User: The target is the putative adhesin RP828 from Rickettsia prowazekii: ECIDNEWYLRADAGVAMFNKEQDKATGVKLKSNKAIPIDLGIGYYISENVRADLTLGTTIGGKLKKYGAATNTHFTGTNVSVSHKPTVTRLLINGYVDLTSFDMFDVFVGGGVGPALVKEKISGVSGLASNTKNKTNVSYKLIFGTSAQIADGVKVELAYSWINDGKTKTHNVMYKGASVQTGGMRYQSHNLTVGVRFGI

The starting design is an 80-residue minibinder: SVKAKAEVVRNAINVLRGIIKMFEEDLAEDEADPGVEPEDVEEDKAGINGLKDLLGFMEALLAALEEEEAAEEAAEHHNN

How does it sit?

Reply: Two helices lie across the target's strands. Their nonpolar side chains cover target residues including I36, I150 and V194, while acidic ones pair with target K34, K85 and K121. All structures and binding changes here are computed predictions, not observations.

User: Binder K5, in the first helix, touches target I150. Does binding go down after K5E?

Reply: No, predicted binding rises slightly, making this the parent sequence. Glutamate keeps I150, and both it and binder V8 reach target M104. Whether those contacts explain the gain is unclear.

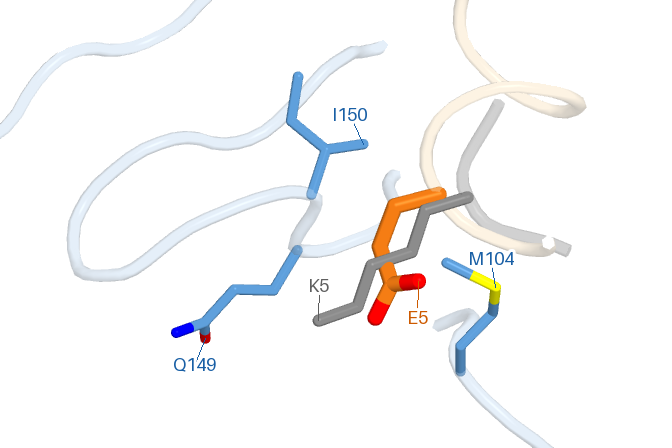
K5E beside target M104 and I150, with the old side chain gray, the new one orange and target residues blue. Dashes in these pictures mark polar contacts in a single prediction; the text follows the consensus of the predictions, so the two can differ.

User: Binder A12, in the first helix, grazes target V156 and V194. How is binding affected by A12I?

Reply: Negatively, in the prediction, so alanine stays. Isoleucine meets both valines, but binder V15, I19 and F57 each lose a contact. The extra bulk may disturb how the helices sit.

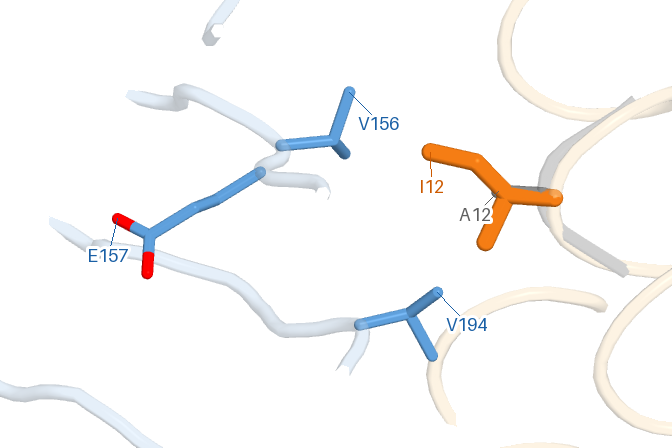
A12I beside target V156 and V194.

User: Binder V8 touches target M104, F105 and I150, loop residue E37 pairs with target K121, and second-helix G47 skims target I36, I38 and I60. What's the outcome of V8I, E37D and G47V?

Reply: A large predicted reduction, so the variant is dropped. No reliable complex emerges. Valine may not fit where glycine sits, but the mutations' effects can't be separated.

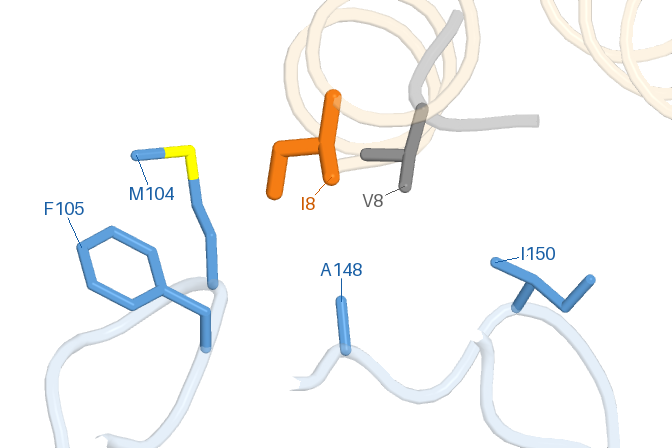
V8I beside target M104, F105 and I150.

User: Binder V9 touches target I150, D26 pairs with target K34, and second-helix L51 covers target A13, G14 and I36. What's the effect of V9G, D26F and L51T, briefly?

Reply: Strongly negative, as modelled, with no dependable placement. The parent sequence stands. Shrinking nonpolar side chains while removing a salt bridge probably costs too much support.

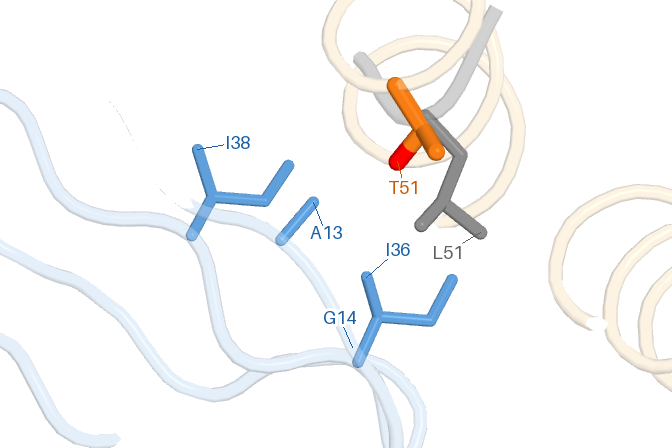
L51T beside target A13, G14 and I36.

User: Any benefit from V8F and E37R, where the binder meets the target's M104, F105 and I150 patch and its K121, respectively?

Reply: None. The pair is a predicted liability and is dropped. Phenylalanine reaches toward target T146, S147, A148 and V156, while binder E5 and V9 lose target I150. Arginine puts positive charge beside K121. Either the altered packing or repulsion could be responsible.

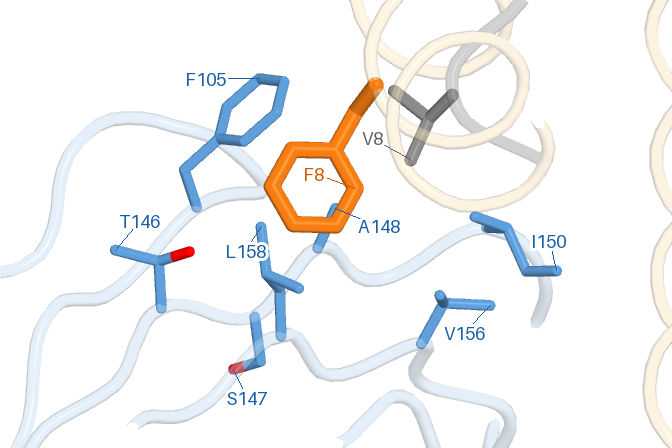
V8F beside target F105, T146, A148 and V156.

User: Binder L51 rests against target A13, G14 and I36. Does binding go down after L51F?

Reply: Yes, predicted binding falls sharply, so leucine stays. The binder can't be placed with confidence. A rigid aromatic ring is probably too bulky this close to the strand.

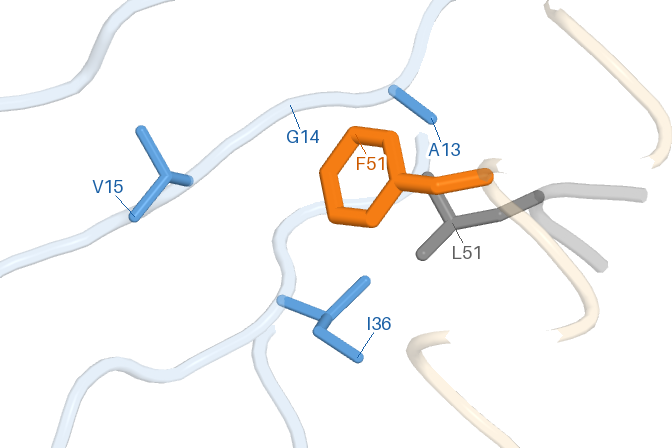
L51F beside target A13, G14 and I36.

User: Binder V15, in the first helix, touches target V194. How is binding affected by V15I?

Reply: Positively, by a slight predicted margin, and it joins the parent sequence. Isoleucine keeps V194 and reaches target L158, so its extra carbon plausibly fills a small nonpolar gap.

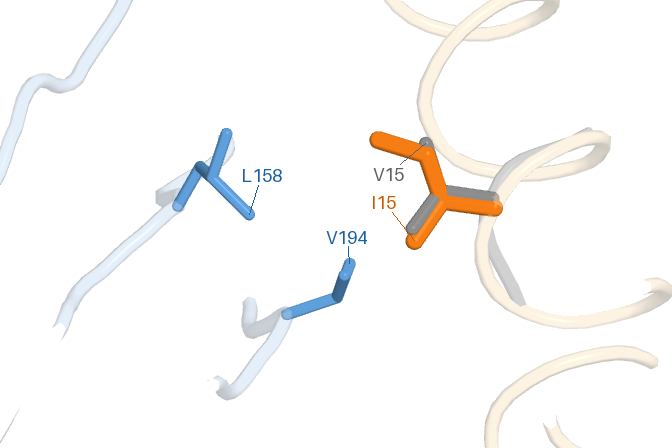
V15I beside target L158 and V194.

User: Binder E5 touches target M104 and I150, and second-helix G50 brushes target I38. What's the outcome of E5K with G50V?

Reply: A predicted reduction, so neither is kept. Lysine has the same neighbours and valine settles against I38, but binder V8, E43 and L54 lose contacts. Undoing K5E probably costs a little, and valine may crowd the interface.

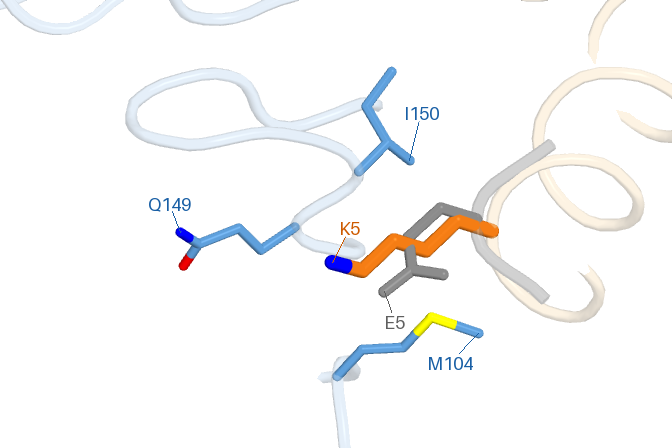
E5K beside target M104 and I150.

User: In the binder's first helix, A4 grazes target M104, E5 meets target M104 and I150, and F23 covers target V15, K34, A35 and I36. What's the effect of A4M, E5K and F23H?

Reply: Slightly positive, as computed, and all three enter the parent sequence. Methionine rests on M104, lysine keeps its neighbours, and histidine preserves the ring contacts while hydrogen bonding to the target's G14 backbone. Binder D30 also pairs with target K63. These gains may offset the return to lysine, though none is isolated.

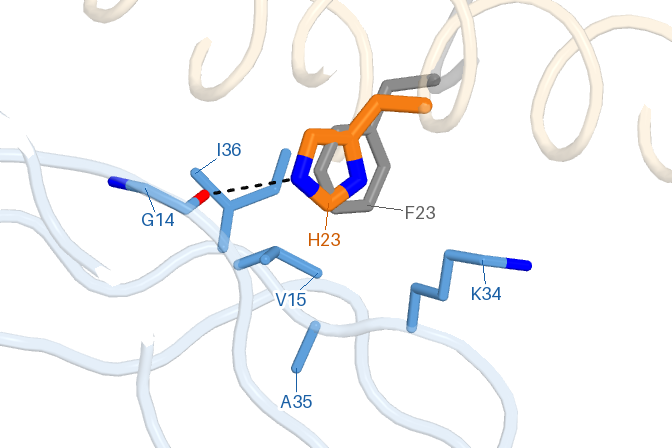
F23H beside target G14, V15, K34 and I36.

User: Binder V8 touches target M104 and F105, second-helix M58 touches target V156, and terminal N80 has no lasting contact. Any benefit from V8I, M58F and N80Q?

Reply: None. Predicted binding weakens, and the parent sequence stands. Isoleucine adds target A148, phenylalanine adds target V194, G195 and V196, and glutamine stays free. However, binder I15, I19 and L65 lose contacts, suggesting that local bulk compromises packing elsewhere.

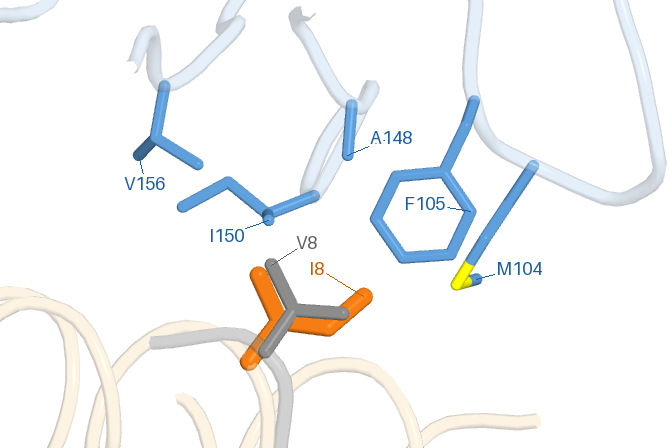
V8I beside target M104, F105 and A148.

User: Binder L51 now touches target A13 and I36, and M58 touches target V156. Does binding go down after L51Q with M58L?

Reply: No, it is predicted to go up, and both carry forward. Glutamine lies against target A13, I36 and I38 and hydrogen bonds to the backbone of target G14 and P37. Leucine only skims target V156 and V194. A flexible amide may suit this spot by satisfying exposed backbone groups, but the gain belongs to the pair.

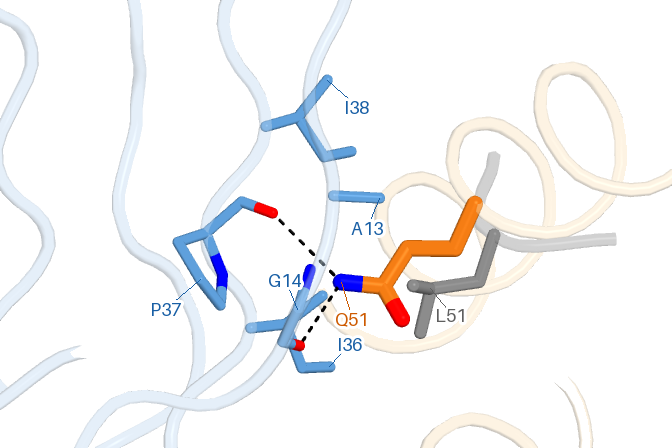
L51Q beside target G14, I36 and P37.

User: Binder H23 touches target V15 and I36 and hydrogen bonds to the target's G14 backbone. How is binding affected by H23F?

Reply: It isn't, really, in the prediction, so histidine stays. Phenylalanine gives up the hydrogen bond and gains target K34 and A35, apparently an even trade.

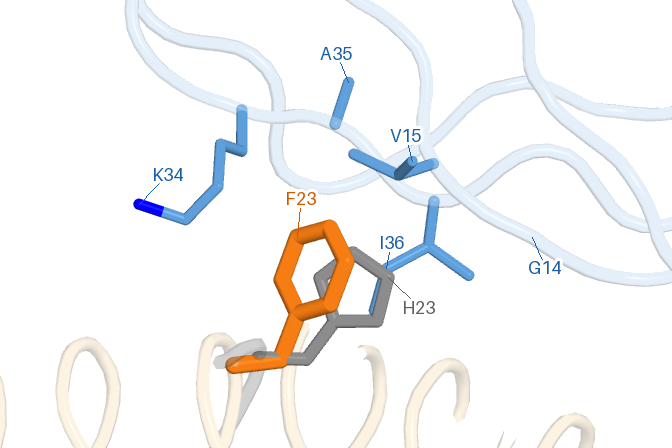
H23F beside target G14, K34 and A35.

User: Binder K5 touches target M104 and I150, A12 grazes target V156 and V194, and second-helix L54 lies over target A11, D12 and A13. What's the outcome of K5E, A12V and L54W?

Reply: A large predicted reduction, with no trustworthy bound arrangement, so the variant is dropped. Since K5E alone helps slightly, crowding by tryptophan, valine or both is the likelier cause.

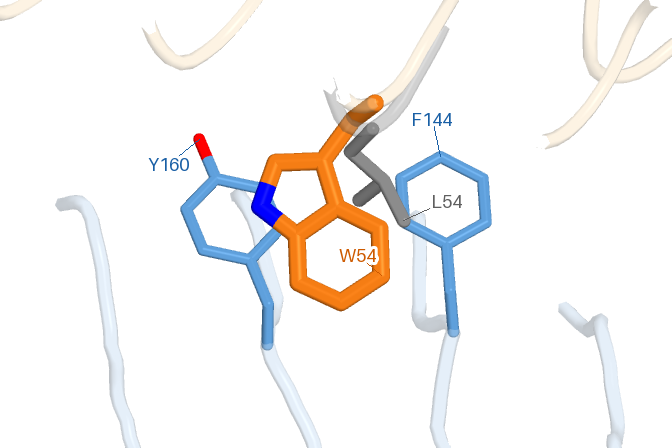
L54W beside target F144 and Y160, with the old binder laid onto the new pose.

User: Binder K5 and H23 sit as before, while second-helix D44 touches target I36 and pairs with target K85. What's the effect of K5E, H23F and D44L?

Reply: Positive, as modelled, and this becomes the parent sequence. Glutamate keeps target M104 and I150, and phenylalanine again trades its hydrogen bond for wider packing. Leucine loses the salt bridge and only brushes I36, while binder E43 gains a hydrogen bond to the target's G61 backbone. With H23F neutral alone and K5E a slight help, D44L may contribute, but it isn't isolated.

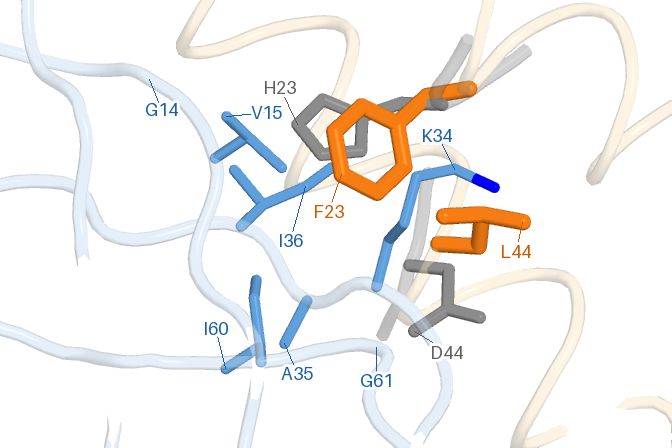
H23F and D44L beside target K34, I36, I60 and G61.

User: Binder E37, in the loop, forms a salt bridge with target K121. Any benefit from E37L?

Reply: No predicted benefit and no harm, so glutamate stays. Leucine hardly reaches K121, but binder E39 takes up the pairing, which may compensate.

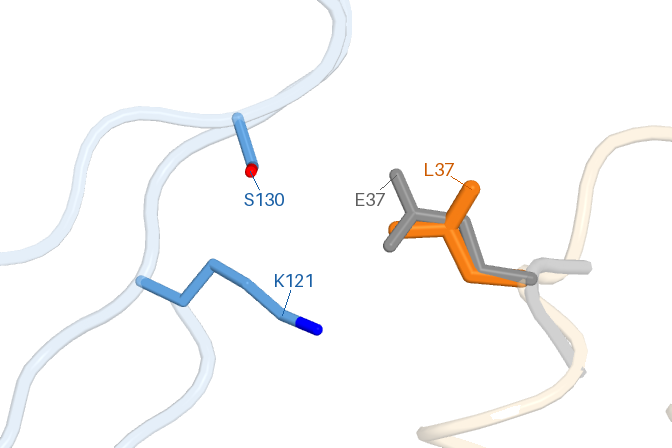
E37L beside target K121 and S130.

User: Which design comes out best, and what does this target want?

Reply: The best carries A4M, K5E, V15I, D44L, L51Q and M58L, and is predicted to bind far better than the start, with a confidently modelled interface: SVKMEAEVVRNAINILRGIIKMFEEDLAEDEADPGVEPEDVEELKAGINGQKDLLGFLEALLAALEEEEAAEEAAEHHNN

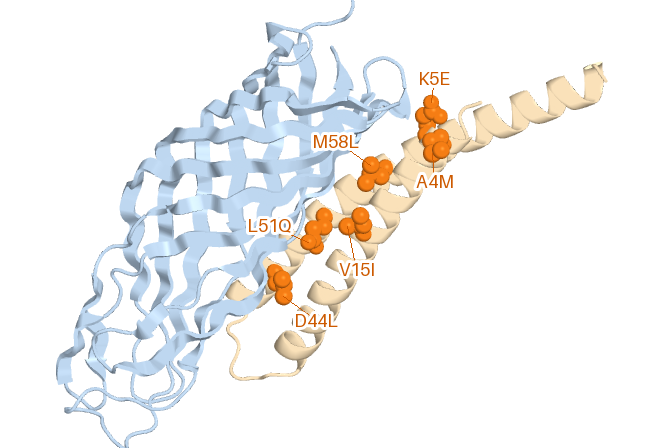
The final complex, with the target pale blue, the binder pale orange and side chains that differ from the start as orange spheres.

The predictions favor moderately sized nonpolar side chains over the target's strands. Binder M4, V8, V9, L61 and L65 cover the patch around target M104, F105 and I150. Binder I15 meets target L158 and V194, I19 meets target G14 and V15, and L54 and F57 meet target V196.

Near target G14 and I36, they favor a ring at binder position 23, either phenylalanine or histidine, and a backbone-bonding glutamine at 51, which arrives together with leucine at 58. Acidic binder residues D26, D30, E37, D40 and E43 face target K34, K63, K85 and K121, although the salt bridges from positions 37 and 44 appear dispensable.

They disfavor isoleucine at binder position 12 and especially phenylalanine at 51. Added bulk at 8, 47, 50, 54 or 58 and positive charge at 37 also look risky, though that evidence comes only from combined mutations. A larger side chain's new contacts often come at the expense of others along the helices.